# Interface swaps in a minibinder against a pyridoxamine 5'-phosphate oxidase family protein

The target was a pyridoxamine 5'-phosphate oxidase family protein from uncultured Bilophila sp.

Target sequence: MGRQDRFRSDREFLEGVLNDAEDMTLAMNNNGNAPYVIPVNYVLMGDSLYIHTALTGRKLDLLRQNPRVGFTAYVDVHILREKATTTFRSVYGTGTAVIVEDLEEKRAALDAITVRYKSLCPRPAPDSMLHRVAVIRIDIDSLMGKHAPGEQEALKA

Starting binder: MTLLEEFLAYYSDLSREEFRAAFWIMFGNMALDPPGDSPVAGLSPEEFDAFGERAYEEAQRIRRQ

A model of the two together, with the target as the first chain:
């Protein structure tokens, strides 16, 4: 039984976590074996998460076999030792992966990833690099948030 | 020209901090894949970080030419 008042489904909370997290953890089916679970950089565009990767590799091989994925991201994790509790803001969800073939969609995704991480990168990759990477769109099928309040809020409880 | 060679030339004018961010954006998701056509495939986090620093040094060499 969880704490029902800690679950969040409002868009502002969900997008806030996805926009604040440095990366997310992506879980992929592995044909009955232990799931393949790795961190990836990403961007949220509309109702989809976008990642890019090499043209060949294990991510693409597994997603071609089964496009269903799980994912999570979290931020603001602090251990409050005097209260034996942990703060956090998190999301978890499921989605369906599509390998993007449309060049305009690929460009938009790569530009959005650059903008998301923009604090240190002044310009997006050129068109010539676009054909040298794969872009995966994860259409979100389910998304939920969970929150354990920060130190200020924990003192009020 | 490989993806890495093009990346080095294209971003050779960036500061170290800017270059390392661009490098992580472009190559970070590629590091955990099995060996393939990526120059960083299979690198540990420490190996990836070291590779990124060497890439920055090479980009600076290219810029000076």
């Amino acid at each position: 039984m969880g704490r029902q008042d800690r679950f969040r489904s409002d868009r502002e909370f969900l997008e806030g976590v996805l926009n604040d997290a440095e990366d997310m953890t992506l879980a992929m089916n592995n044909n009955g074996n232990a799931p393949y679970v790795i961190p990836v950089n990403y961007v949220l565009m509309g109702d989809s998460l976008y990642i890019h990767t090499a043209l060949t590799g294990r991510k693409l091989d597994l997603l071609r076999q089964n496009p269903r994925v799980g994912f999570t991201a979290y931020v603001d994790v602090h251990i409050l030792r005097e209260k034996a509790t942990t703060t956090f803001r998190s999301v978890y969800g499921t989605g369906t992966a599509v390998i993007v073939e449309d060049l305009e969609e690929k460009r938009a995704a790569l530009d959005a990833i650059t903008v998301r991480y923009k604090s240190l990168c002044p310009r997006p990759a050129p068109d010539s690099m676009l054909h040298r990477v794969a872009v995966i769109r994860i259409d979100i099928d389910s998304l939920m948030g969970k929150h354990a309040p920060g130190e200020q809020e924990a003192l009020k409880a | 020209m490989t993806l890495l060679e093009e990346f080095l030339a294209y971003y050779s004018d960036l500061s170290r901090e800017e270059f390392r961010a661009a490098f992580w954006i472009m190559f970070g998701n590629m590091a955990l894949d099995p060996p393939g056509d990526s120059p960083v495939a299979g690198l540990s986090p420490e190996e990836f970080d070291a590779f990124g620093e060497r890439a920055y040094e090479e980009a600076q060499r290219i810029r000076r030419q």

All structures were predicted, and each effect came from comparing modelled interfaces rather than from measurement.

## The two helices and the loop after helix 2

The first variant combined T2D and I25L. Binder T2 had hydrogen-bonded through its backbone to target R132, while I25, in helix 2, lay against target Y117. Predicted affinity was essentially unchanged, so the starting design remained the parent. Both positions kept their backbone bonds, and L25 added packing on target N41 and I113 without evident benefit.

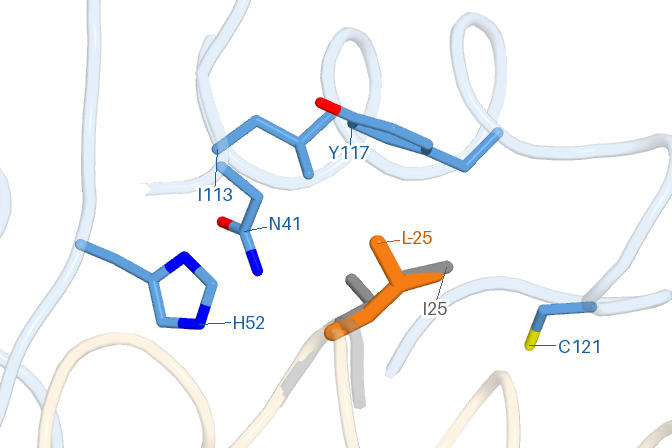
I25L beside target N41, H52, I113 and Y117, with the old side chain gray, the new one orange and target residues blue. Here and below, any dashes link polar atoms that lie close in one sampled model; only those that persist from model to model count as bonds in the text.

Y11E and P34R replaced a helix 1 tyrosine bonded to the backbone of target R123 and A125, and a loop proline resting on target R58. Computed binding went down. The variant could not be placed reliably, so its contacts offered no explanation.

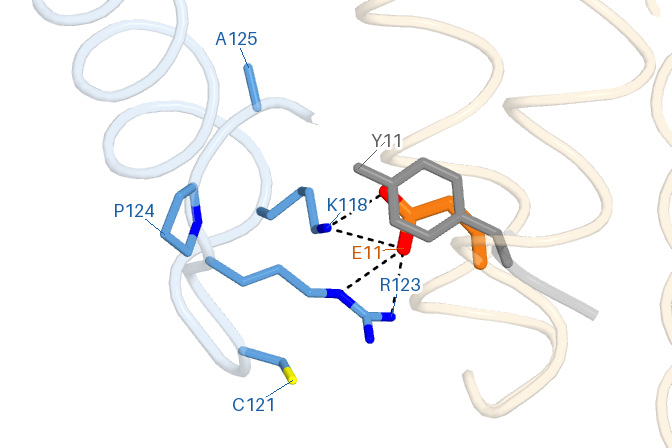
Y11E near target C121, R123, P124 and A125.

Y11I altered the same tyrosine, alongside M26Y and N29H in helix 2. Binder M26 and N29 had both hydrogen-bonded to target H52, and N29 also to target N41. Predicted affinity fell sharply. No dependable pose emerged, and no single swap could be blamed.

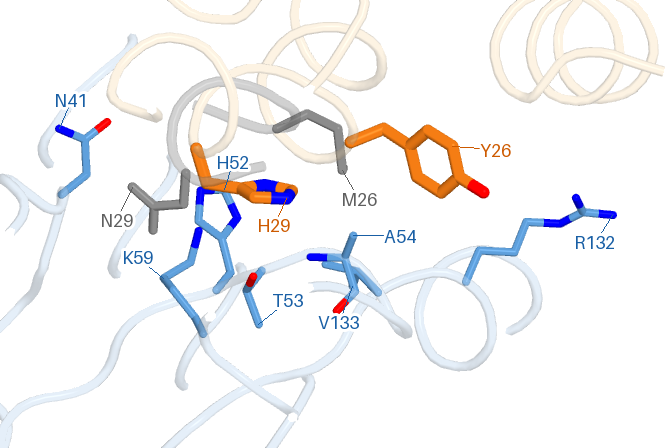
N29H and M26Y among target N41, H52, T53 and V133.

L3D, at a helix 1 leucine touching target M129 and R132, was paired with N29T. Computed binding held about level. In a shifted pose, D3 formed a salt bridge with target R132 and T29 bonded to the backbone of target A54, perhaps offsetting the asparagine's lost bonds.

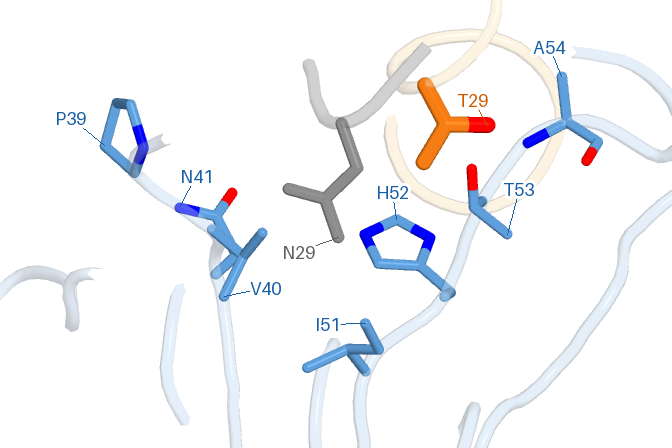
N29T with target N41, H52, T53 and A54.

N29Q lengthened that asparagine, and L32R replaced a helix 2 leucine lying on target I38 and P39. Predicted affinity rose, and this variant became the parent. Q29 kept only some of the earlier contacts, whereas R32 reached target D23 and the backbone of P39. Pairing a long, positive side chain with the acidic D23 plausibly drove the gain, although that swap was not isolated.

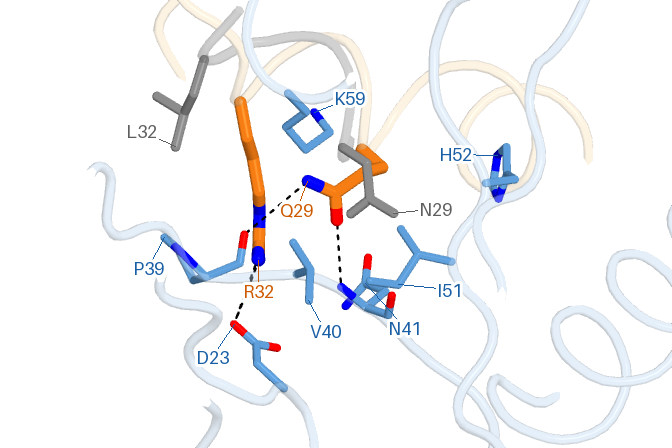
N29Q and L32R near target D23, P39, V40 and N41.

## The target's 117–132 stretch and the strands around H52

E6L removed a helix 1 glutamate that bonded to target S128 and paired with R132, while P34I replaced a proline grazing target Y36 and R58. Predicted affinity barely moved, and the parent was retained. Both new side chains packed against those same partners, suggesting that nonpolar contact could stand in for the salt bridge.

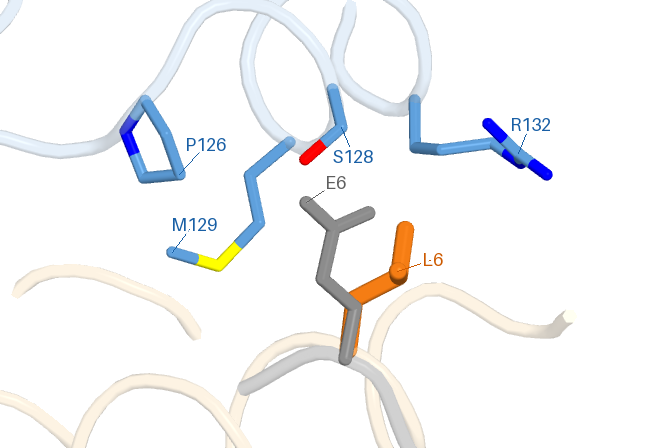
E6L beside target S128, M129 and R132.

Y11M and D33P changed the tyrosine, then resting on target C121 and R123, and a loop aspartate that bonded to target T53 and paired with K59. Together they were expected to reduce affinity greatly. The binder shifted, and neither new residue held a steady contact, possibly because neither side chain could reproduce the lost polar bonds.

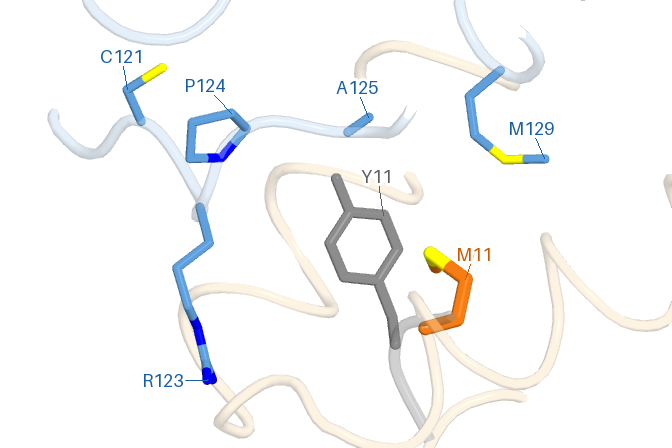
Y11M with target C121, R123 and A125.

T2S, E18D and W24F came together. In helix 2, E18 had lain on target L120 and P122, and W24 on target N41 and Y117. Predicted affinity was lower. F24 kept its partners, but S2 lost the bond to target R132 and D18 only brushed its neighbours. Binder A21 and A22 also lost contacts, suggesting a looser fit against the target's 120–122 loop.

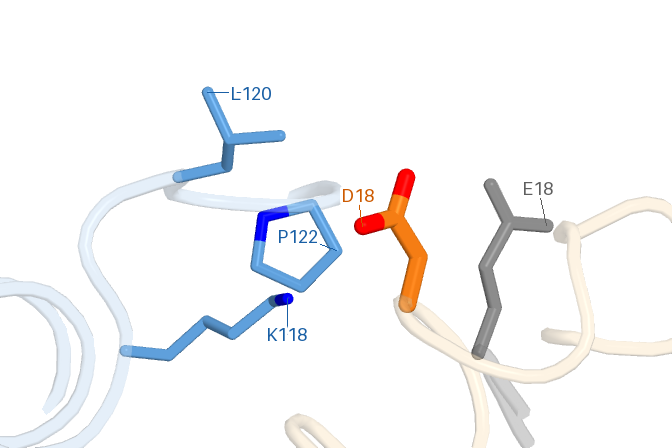
E18D near target K118, L120 and P122.

Y10H replaced a helix 1 ring touching target R123, P126 and M129, and Q29F replaced an amide bonded to the backbone of target N41. The pair was expected to hurt binding. H10 no longer reached target M129, while F29 packed on target N41, H52, I113 and Y117. Covering a polar backbone without bonding to it may have outweighed that packing.

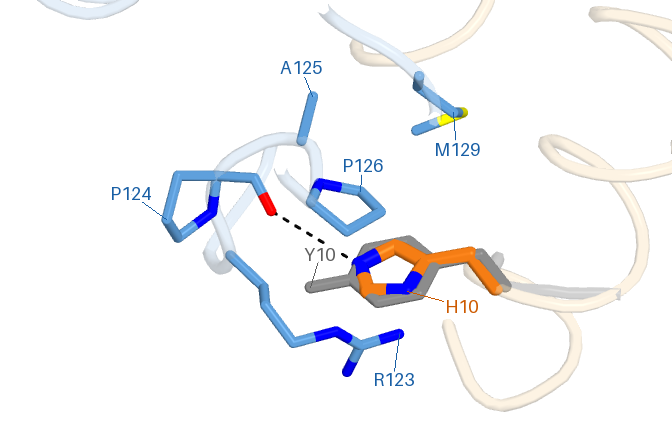
Y10H among target R123, P124, P126 and M129.

Y11Q and D33S put neutral polar residues at the positions facing target R123 and K59, respectively. Computed binding went down steeply. The binder's placement was uncertain, leaving the loss of the ring and the charge as only a possible cause.

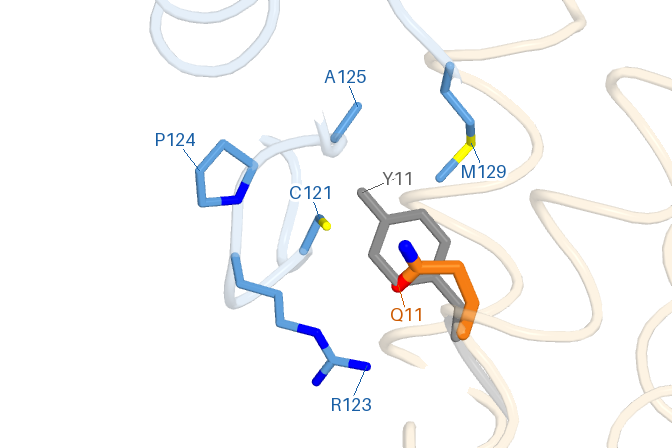
Y11Q, with the variant laid onto the parent's pose, near target C121, R123 and A125.

E18D returned with M26I, at a methionine whose backbone bonded to target H52. Predicted affinity fell. I26 lost that bond, and D18 touched target P122 but no longer L120. Binder A21 and A22 again lost contacts, hinting that the shorter aspartate supported this patch poorly.

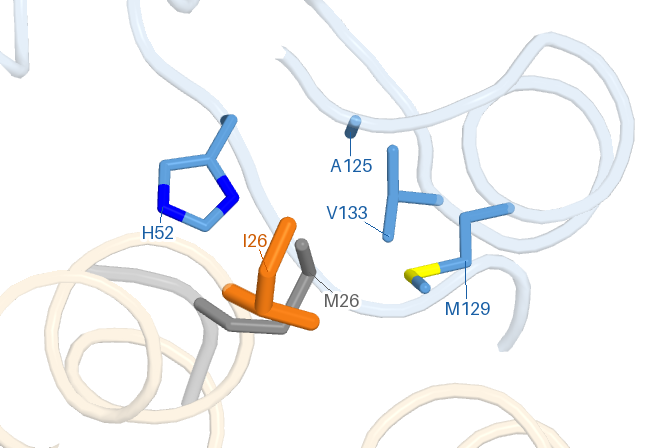
M26I beside target H52, A125, M129 and V133.

I25V, G28Q and Q29N all lay in helix 2. I25 had packed on target I113, T114 and S119, G28 had no steady partner, and Q29 had met target V40 and N41. Predicted affinity was higher, making this the new parent. V25 kept the backbone bond to target H52, and Q28 skimmed target N41. The restored N29 bonded to the backbones of both, a possible source of the gain that could not be separated from the other swaps.

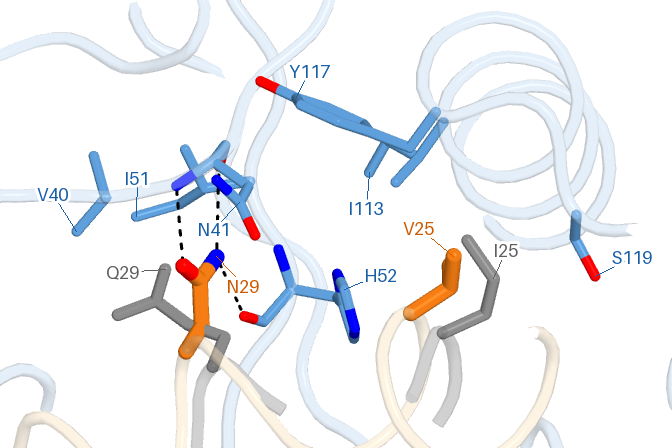
Q29N and I25V with target V40, N41, H52, I113 and Y117.

## The binder's loops and helix 1

Y10V shrank the residue lying on target R123, P126 and M129, while P35L replaced a loop proline with no stable contact. Computed binding went up, and both swaps were carried forward. V10 still touched target P126 and M129. L35 packed on target Y36 and R58 and bonded to both through its backbone. Leucine has a backbone NH that proline lacks, which may have helped anchor the loop, though neither swap was tested alone.

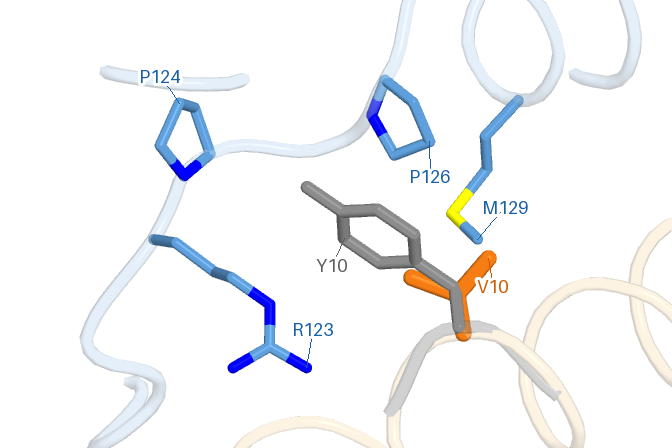
Y10V near target R123, P126 and M129.

R32N, D33Q and G36N replaced the charged partners of target D23 and K59, plus a glycine grazing target T56 and G57. Predicted affinity was much lower. N32 bonded to target P39 and K59, Q33 bonded to target T53, and N36 touched target A54. These neutral contacts apparently could not make up for the lost salt bridges.

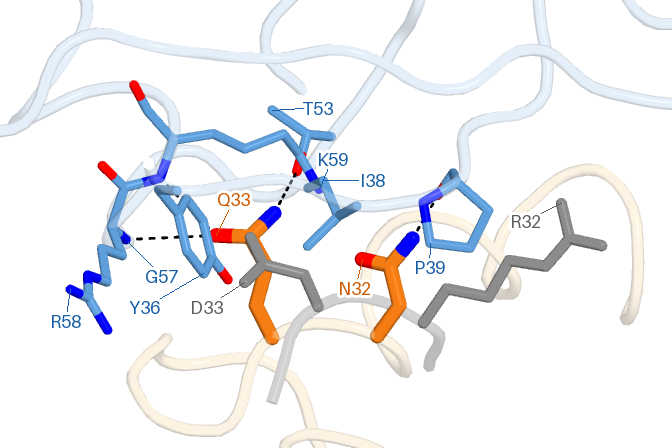
D33Q and R32N among target Y36, P39, T53 and K59.

E6D and F7N altered helix 1 residues resting on target M129, and N29P replaced the amide bonded to target N41 and H52. The combination was expected to hurt binding severely. D6 kept the salt bridge to target R132 and N7 still met target M129, but P29 offered only packing. Proline may also have strained helix 2.

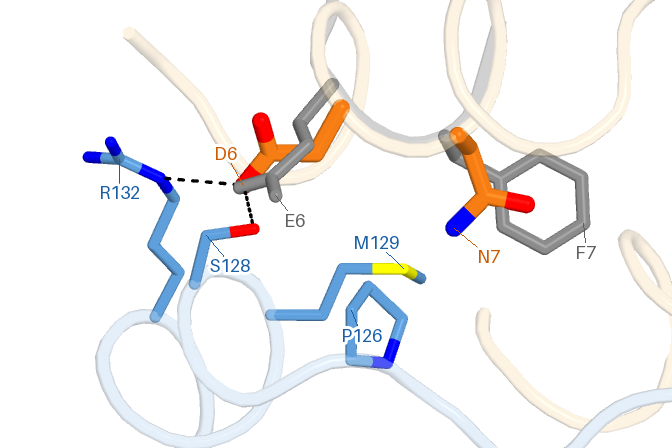
E6D and F7N beside target S128, M129 and R132.

E6H changed the partner of target R132, and L14Y enlarged a loop leucine seated on target C121 and P122. Predicted affinity fell a long way. H6 lost the salt bridge, Y14 traded target C121 for R123, and binder M1 and L3 lost contacts. Because E6L had been tolerated in an earlier parent, poorly fitting rings seemed a likelier cause than lost charge alone.

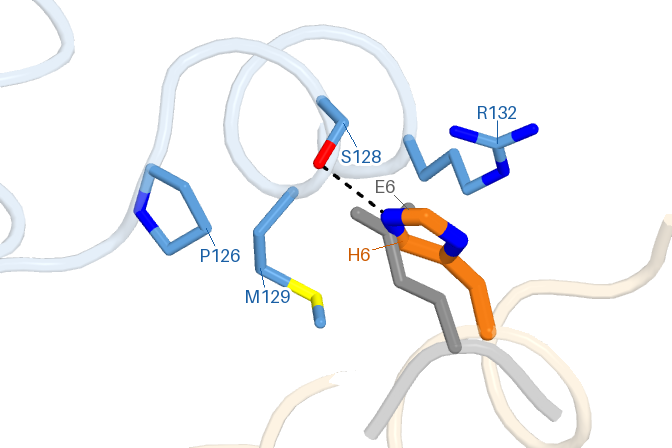
E6H with target S128, M129 and R132.

M1N, Y11W and D33L were combined. M1 had touched target R132, Y11 had rested on target C121, R123 and M129, and D33 had engaged target Y36, I38 and K59. Computed binding dropped heavily. N1 kept only its backbone bond and W11 packed more widely, while L33 touched just target I38. Losing the aspartate's polar bonds was a plausible contributor.

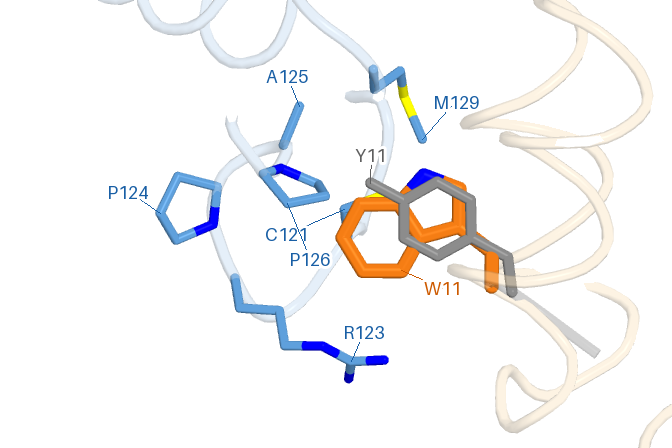
Y11W among target C121, R123, P124, A125 and M129.

E18I and L35I put isoleucine at positions touching target L120 and target Y36 and R58, respectively. The swaps were expected to reduce affinity. I18 moved to target C121, binder E17 and A21 left target L120, and I35 kept target R58 but lost Y36. Branching close to the backbone may have suited these sites poorly.

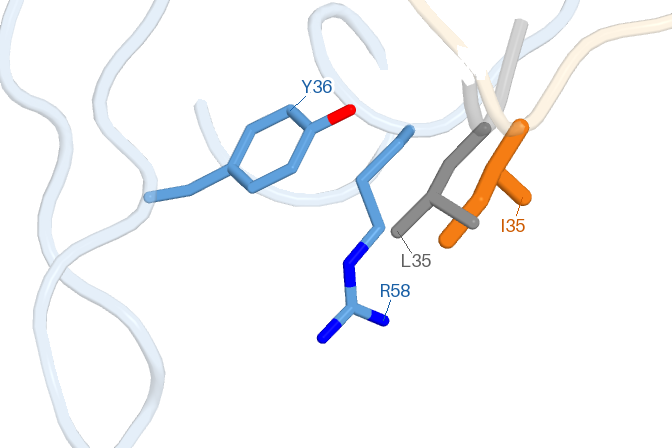
L35I beside target Y36 and R58.

## The whole interface

The best design carried Y10V, I25V, G28Q, L32R and P35L. Its interface was confidently modelled, and its predicted affinity was far higher than that of the starting binder.

Final binder: MTLLEEFLAVYSDLSREEFRAAFWVMFQNMARDPLGDSPVAGLSPEEFDAFGERAYEEAQRIRRQ

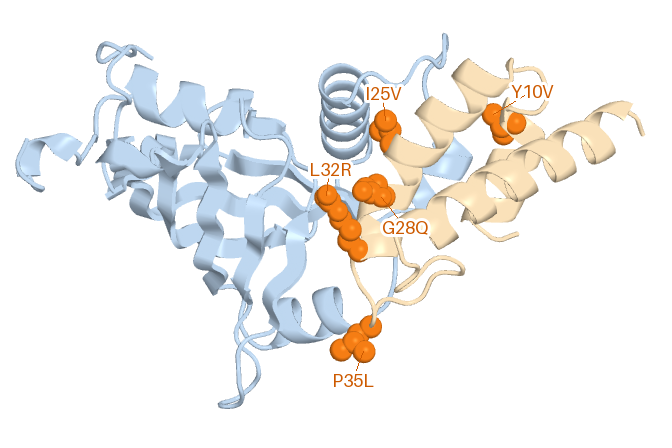
The final complex, with the target pale blue, the binder pale orange and side chains that differ from the start as orange spheres.

The predictions favored complementary charges around the end of helix 2, with binder R32 facing target D23 and binder D33 facing target K59. They also favored an amide at binder position 29 to bond with the target's strand backbone, and leucine at 35 against target Y36 and R58. Along the target's 120–129 stretch, the preferred binder residues were Y11, L14 and E18. Valine sufficed at positions 10 and 25.

Swaps to avoid, on these predictions, included replacing Y11, neutralizing D33, putting aspartate or isoleucine at 18, and placing a ring or proline at 29. Extra packing alone was not a dependable gain when polar bonds were lost with it. Every variant combined swaps, so each single-position preference remains an inference.